# A nanobody against an SMI1/KNR4 family protein

The starting design, a nanobody of 115 residues, sat against strands and neighbouring acidic loops of an SMI1/KNR4 family protein from Polyangia.

Target sequence: MAKNRIYAACEAMDDDFNFFRGGPPGAAAIAALEAELGRPLPPGHRELVAAAGCVAVVANDKVWPAPQAYEIRPRWQMIRGLELFGVAPSGHPLELAGKRAELVELTEDEDLIPLGKVIGVNRWLCADVDGDVQWWEQDEGAFVDGVVEAVEEFLDQLAKDKQKIKKEGVQRS

Starting nanobody: EVQLVESGGGLVQTGDSLRLSCAASGSDISNKDAAWFRQAPGKQRELVARVTSDNEAHYADFAKVRFTISRDTAKQTVYLQMSSLRPEDTAVYYCAVLINGRKYWGQGTQVTVSS

Modelled complex:
Amino acid sequence: MAKNRIYAACEAMDDDFNFFRGGPPGAAAIAALEAELGRPLPPGHRELVAAAGCVAVVANDKVWPAPQAYEIRPRWQMIRGLELFGVAPSGHPLELAGKRAELVELTEDEDLIPLGKVIGVNRWLCADVDGDVQWWEQDEGAFVDGVVEAVEEFLDQLAKDKQKIKKEGVQRS
Amino acid sequence: EVQLVESGGGLVQTGDSLRLSCAASGSDISNKDAAWFRQAPGKQRELVARVTSDNEAHYADFAKVRFTISRDTAKQTVYLQMSSLRPEDTAVYYCAVLINGRKYWGQGTQVTVSS
């Protein structure tokens, strides 16, 4: 079977990152999620959910310390990881169905499906009714070419930013 | 009310160039993500090109060499310059803009490329 590109991109992050994965659900659980959403998950994301249920990648605190409350850093230093939602137990932080309600409150748009969220800032990867994917943050949207491309580009930049942190440390205000 | 109006489509010959325009009204699109999509008969709509809020352009593989997306903030207009047109470029071309995270569509403009 062809390897899922999103999973492979997450797995390829070095051991300065923590890689969480849920576990592959059965086909019935994926079908139930899509039935609840009223439409299929976007290409790439569906394959990730089939392979791992849900995933998260986050920088290790030893290399890239998480900010304390009220700490001010340059914005790029706040961006330490990515959560990708899917099938997970009810109430789990990466359960897609639970994140839908949160996204609706933020966007006032019941038709957006949450695919993921950046760790450290309130930026969401979401799909609209047409199947088009965007990054959404603070009422601003940015088109992406697709889920795979968005995740690969994000993780590539995250790896570069981690190397800069290793060399220079975090900037504290 | 936000409105997007595409223009510049038409019937052209293989190898011709064509410039599509998408005029926006009802909102300032100077720092908004904008895109061109196309839909050929019997096919799914596909992304052609997008320009980010920072004016970076991104292209589908089929468009990378032959098409250019740009924005004129004074005219509130997004352009798609198409060159070396081929029969497979025949489609209705749609402009889309993300404003406050919501996608707005134009009505589309037909491009037909004959042999």

Residues are numbered sequentially along each chain, not by an antibody scheme. Every structure and outcome here is a computed prediction, and none was measured at the bench.

The nanobody's Asp33, Ala35, Phe37, Arg50 and Leu98 gathered around target Phe143, as did Lys103. Its positive charges met the target's aspartates: Arg45 paired with Asp132, Arg50 with Asp145, and Lys103 with Asp128, Asp130 and Asp132. Each mutant was built from the current lead, the best design up to that point, and compared with it.

## Contacts across the three CDRs

The first mutant combined D33A, D54E and N100M. In CDR1, Asp33 had packed against target Ala142 and Phe143 and hydrogen-bonded to the latter's backbone. Asp54 had no lasting contact, and Asn100 only grazed target Trp136 and Asp139. The mutant was predicted to bind better and became the current lead. Ala33 kept only the Phe143 packing, Glu54 stayed free, and Met100 brushed target Gln138. Nanobody Ala96 gained packing on Phe143, while Gly101 lost a backbone hydrogen bond to target Gln134. Removing a negative charge beside an acidic surface may have helped, but no single swap can be credited.

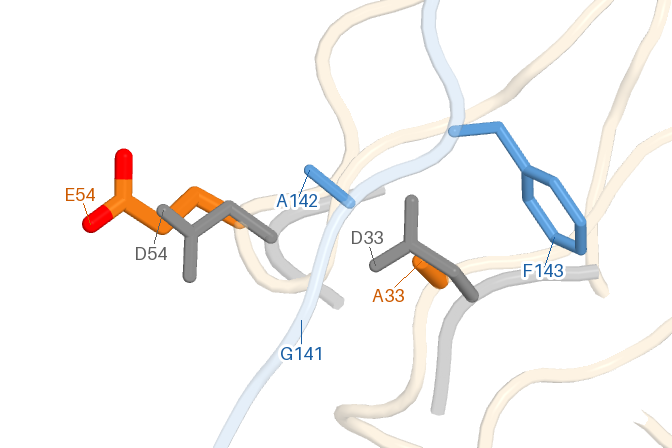
D33A and D54E with target Gly141, Ala142 and Phe143; in the close-ups, old side chains are gray, new ones orange and target residues blue. In every panel, a dashed line is a polar contact in that particular model; the text follows the consensus of the predictions, so the two can differ.

Next came R50Q, L98N and R102K. Arg50 had packed on target Phe143 and Val144, hydrogen-bonded to the Phe143 backbone, and formed salt bridges with Asp145 and Glu153. Leu98 had lain against target Gln134 and Gly141 through Phe143, while Arg102 skimmed Glu108. This variant's predicted grip was far looser, and it was discarded. It could not be placed reliably on the target. Losing a paired charge and a hydrophobic contact together could account for this, though their shares are unknown.

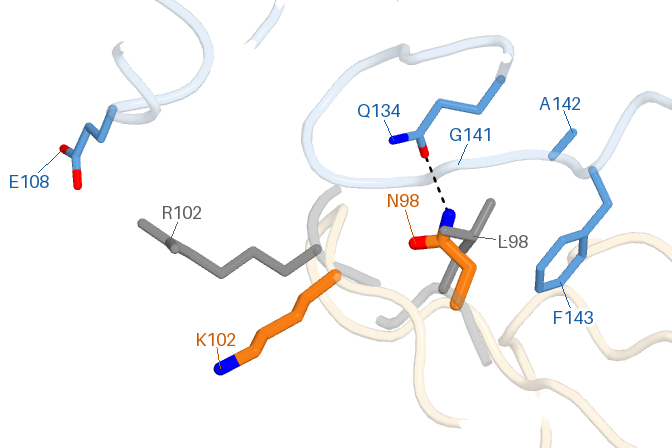
L98N and R102K with target Glu108, Gln134, Gly141, Ala142 and Phe143.

S53T, H58L and G101S altered the periphery. Ser53 had hydrogen-bonded to target Glu140, His58 had grazed Glu153, and Gly101 had lightly touched Gln134 and Trp136 through Gln138. The sequence was predicted to bind about as tightly as the current lead, which stayed. Thr53 lost the hydrogen bond and Leu58 made no stable contact, but Ser101 bonded to target Asp109 and, through its backbone, to Gln134. Gains and losses may have cancelled.

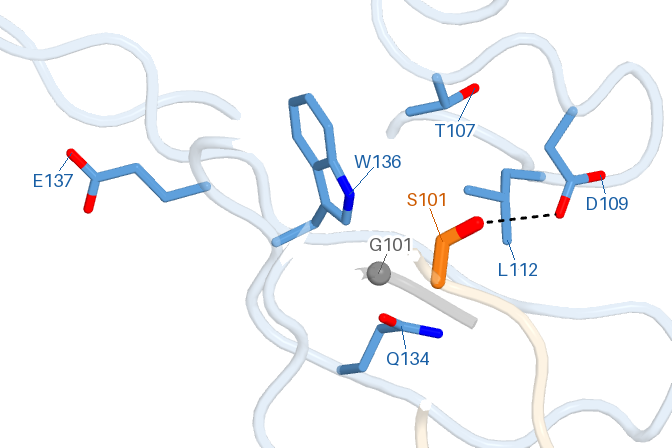
G101S with target Thr107, Asp109, Leu112, Gln134, Trp136 and Glu137.

M100S shortened a CDR3 side chain that only brushed target Gln138. The swap left the predicted stability of the complex essentially unchanged and was not kept. Ser100 brushed the same residue, suggesting that methionine's bulk contributed little.

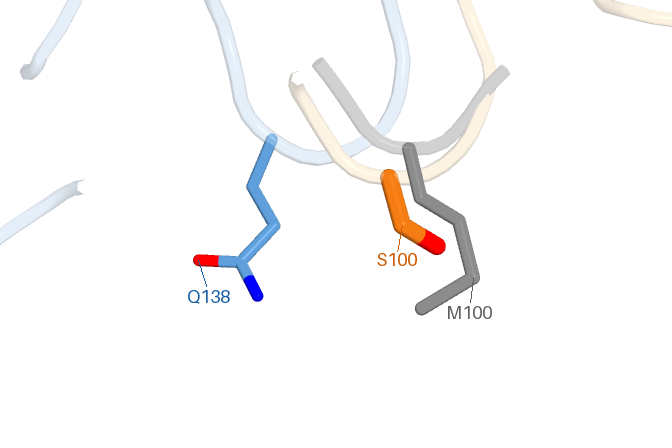
M100S with target Gln138.

## CDR1 and the strand around target Phe143

A34V enlarged a residue that made only glancing contact with target Phe143. Set against the current lead, it was predicted to be an equivalent binder and was not adopted. Val34 remained just as marginal. Nanobody Met100 and Gly101 gained backbone hydrogen bonds to target Asp139 and Gln134, respectively, and Ala96 lost its Phe143 packing, with no evident net effect.

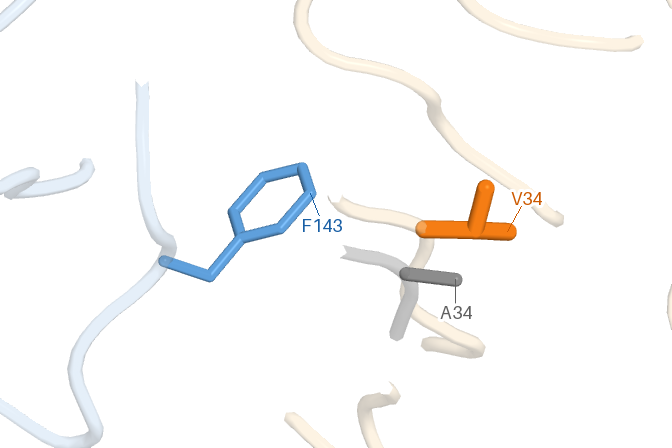
A34V with target Phe143.

A33I replaced the alanine resting on target Phe143 with a larger, branched hydrophobe. As a variant of the current lead, it was predicted to be a much weaker binder and was dropped. No dependable binding pose emerged. Isoleucine probably needed more room than the target strand allowed.

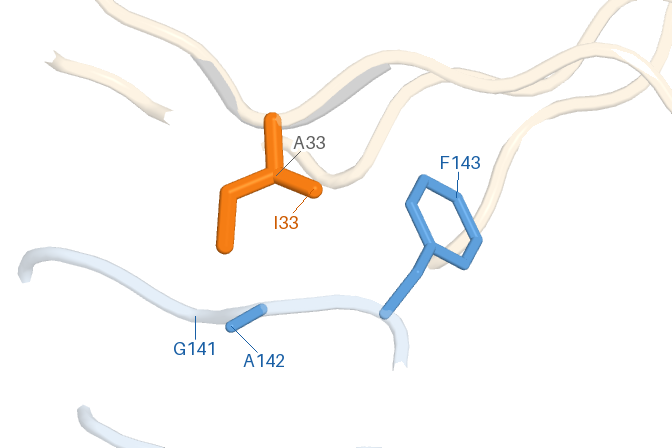
A33I, laid onto the earlier design's pose, with target Gly141, Ala142 and Phe143.

A33T gave the same Phe143-facing position a methyl and a hydroxyl group. Predicted binding was far worse, so alanine remained. Thr33 packed on target Ala142 and Phe143 but formed no hydrogen bond. Like isoleucine, threonine branches at its beta carbon, a shape that may fit poorly here, although the contacts alone did not explain so large a loss.

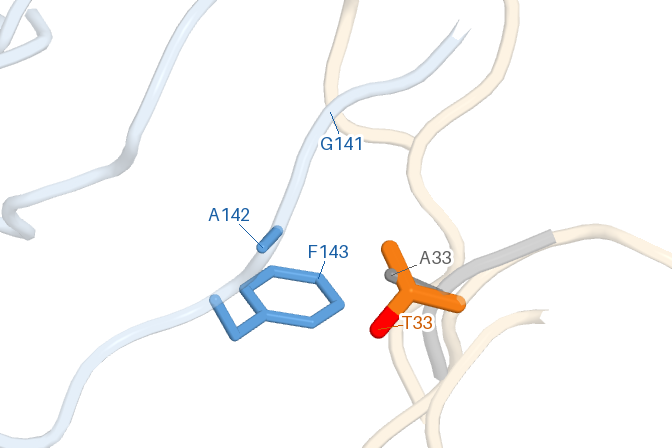
A33T with target Gly141, Ala142 and Phe143.

A33S added just a hydroxyl to the alanine lying on target Phe143. The variant's modelled grip was tighter, and it became the current lead. Ser33 packed on target Ala142 and hydrogen-bonded to the Phe143 backbone. Nanobody Lys32 also gained a salt bridge with target Glu140, and Gly101 recovered its bond to Gln134. Serine apparently offered the backbone bond that aspartate had made, without aspartate's charge or threonine's branch.

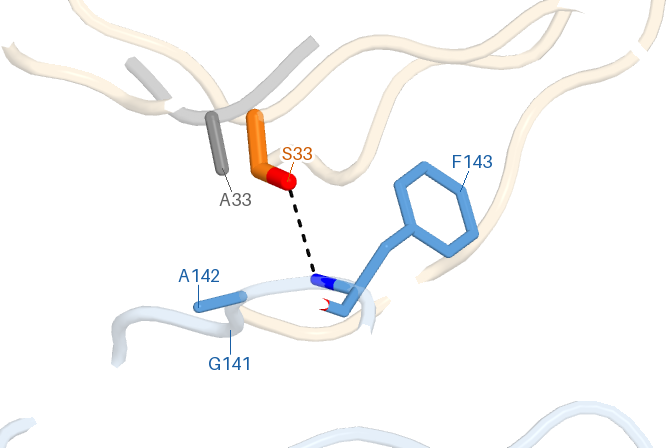
A33S with target Gly141, Ala142 and Phe143.

## Beside target Asp139, Glu140 and Gly141

M100K introduced a positive charge where methionine had lightly touched target Trp136, Asp139 and Glu140. The sequence was expected to bind with much the same tightness, so Met100 stayed. Lys100 packed against Asp139 without forming a salt bridge. As with serine, this position seemed largely indifferent to its side chain.

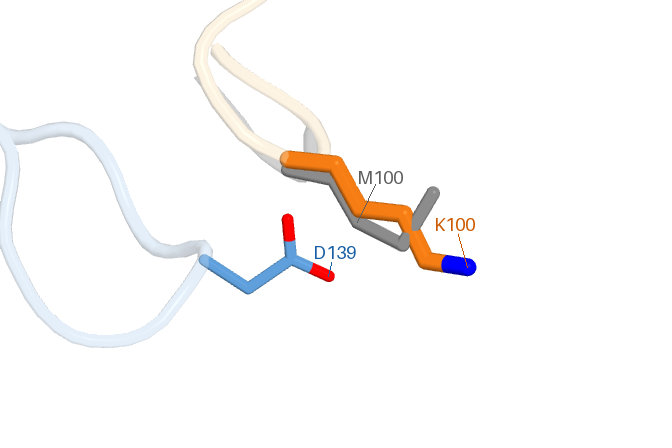
M100K with target Asp139.

K32G removed the lysine paired with target Glu140. The swap was predicted to destabilize the complex greatly and was rejected. Gly32 held no lasting contact, and new packing of nanobody Met100 on target Asp139 did not compensate. The missing salt bridge was a likely cause, though glycine may also have loosened CDR1.

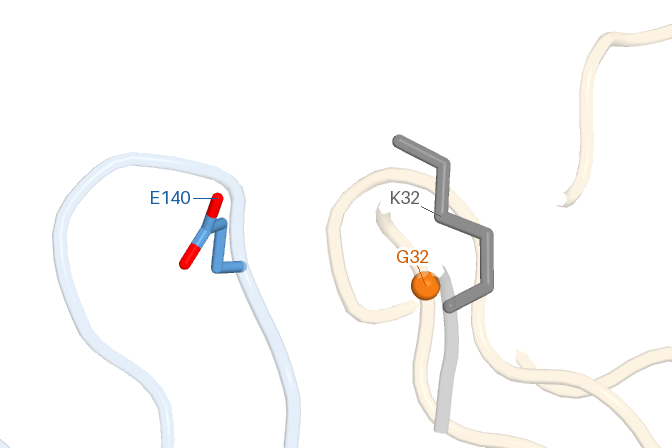
K32G with target Glu140.

S33G removed the side chain that touched target Ala142 and bonded to the Phe143 backbone. Against the current lead, this was a much weaker binder in the prediction, and serine was retained. Gly33 lost both interactions and made a backbone-to-backbone hydrogen bond with target Gly141 instead. Since alanine had been tolerated, the site seemed to need at least a small side chain for packing or loop rigidity.

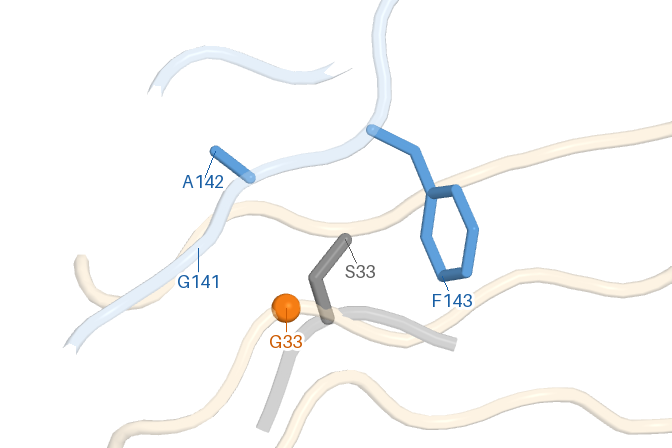
S33G with target Gly141, Ala142 and Phe143.

## CDR2 and its neighbours on the binding face

R50M exchanged arginine for a long, uncharged side chain. Arg50 had packed on target Phe143 and Val144, bonded to the Phe143 backbone and paired with Asp145. This variant was predicted to be a far weaker binder and was set aside. Met50 preserved the packing but neither polar interaction, suggesting that arginine's charged, hydrogen-bonding tip mattered greatly.

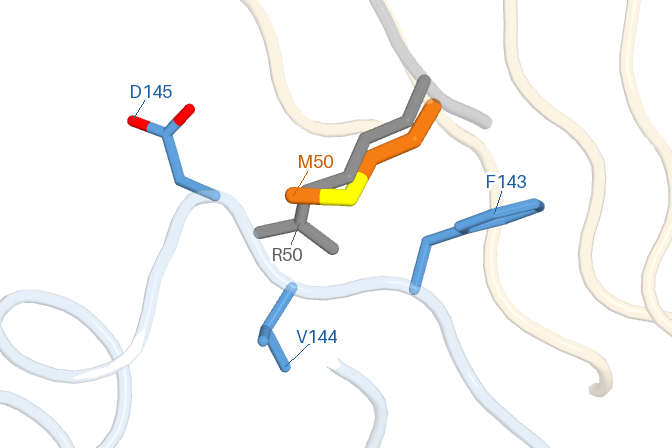
R50M with target Phe143, Val144 and Asp145.

Another mutant combined R50I, A96Q and G101T. Besides Arg50's contacts, these swaps involved Ala96's packing on target Phe143 and Gly101's backbone bond to target Gln134. Computed binding was far worse, and the current lead stood. The mutant found no convincing pose. Losing arginine might have sufficed, but glutamine could also have crowded Phe143, and the effects could not be separated.

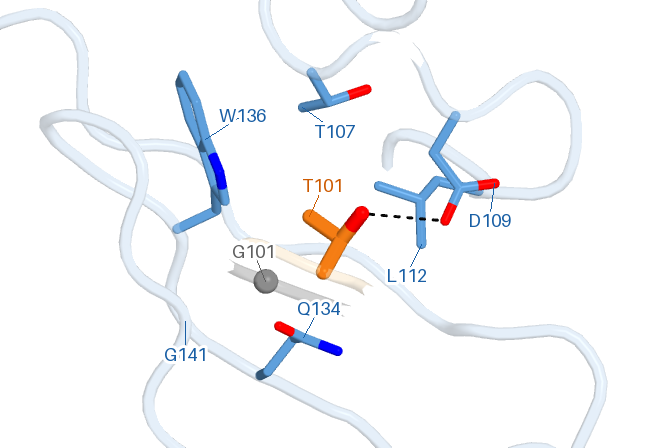
G101T with target Thr107, Asp109, Leu112, Gln134, Trp136 and Gly141.

R50N put a short polar side chain where arginine had spanned target Phe143 to Asp145. Its predicted grip was looser, and it was not kept. Asn50 retained only the Phe143 packing, and nanobody Lys103 stopped packing on target Asp130. Asparagine presumably lacked the reach and charge for arginine's polar interactions. Why it cost less than methionine was unclear from the contacts.

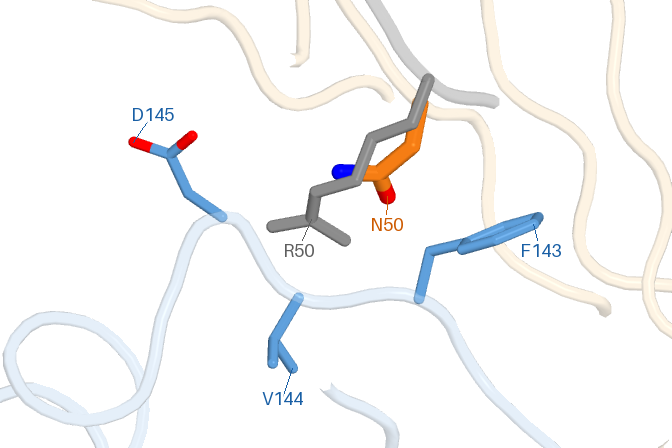
R50N with target Phe143, Val144 and Asp145.

S33D, A34T and G101W changed CDR1 and CDR3 together. Ser33 had touched target Ala142 and bonded to the Phe143 backbone, Ala34 had grazed Phe143, and Gly101 had bonded to Gln134. The sequence was predicted to bind far more loosely and was discarded. Asp33 kept the backbone bond, Thr34 stayed marginal, and Trp101 spread over target Thr107, Asp109, Leu112, Trp136 and Asp139, hydrogen-bonding to Asp109 and Gln134. However, nanobody Lys32 lost its salt bridge and Ala96 its Phe143 packing. The restored negative charge or tryptophan's bulk may have disturbed the central contacts.

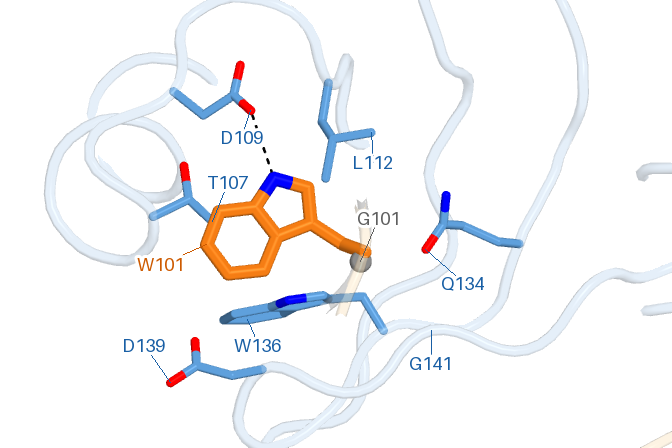
G101W with target Thr107, Asp109, Leu112, Gln134, Trp136, Asp139 and Gly141.

## The resulting interface

The best design was the A33S mutant, which differed from the start by D33S, D54E and N100M. It was predicted to bind far better than the starting nanobody, with moderate confidence in the modelled interface.

Final nanobody: EVQLVESGGGLVQTGDSLRLSCAASGSDISNKSAAWFRQAPGKQRELVARVTSENEAHYADFAKVRFTISRDTAKQTVYLQMSSLRPEDTAVYYCAVLIMGRKYWGQGTQVTVSS

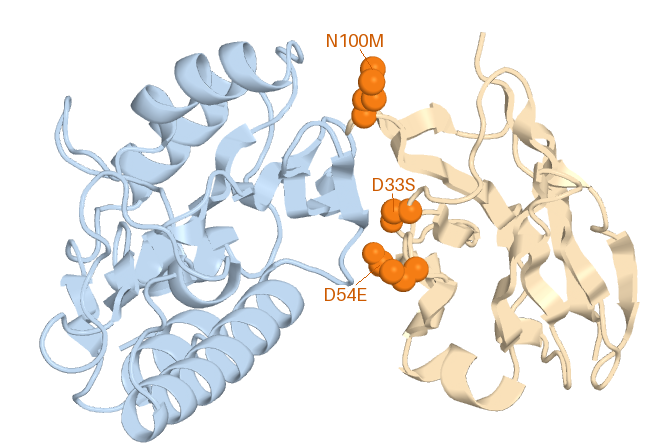
The final complex, with the target pale blue, the nanobody pale orange and side chains that differ from the start as orange spheres.

The predictions favor a binder that surrounds target Phe143 with nonpolar side chains, here Ala35, Phe37, Ala96 and Leu98, and meets the nearby acids with positive charges. Arg50 and Lys32 have the most direct support, pairing with target Asp145 and Glu140. Arg45 and Lys103 also form salt bridges but were never varied. Position 33 favors a small, unbranched side chain, ideally serine bonded to the Phe143 backbone, while positions 34 and 100 tolerated their single swaps. The predictions argue against glycine at 32 or 33, beta branching at 33, uncharged replacements at 50, and adding peripheral contacts at the expense of central ones.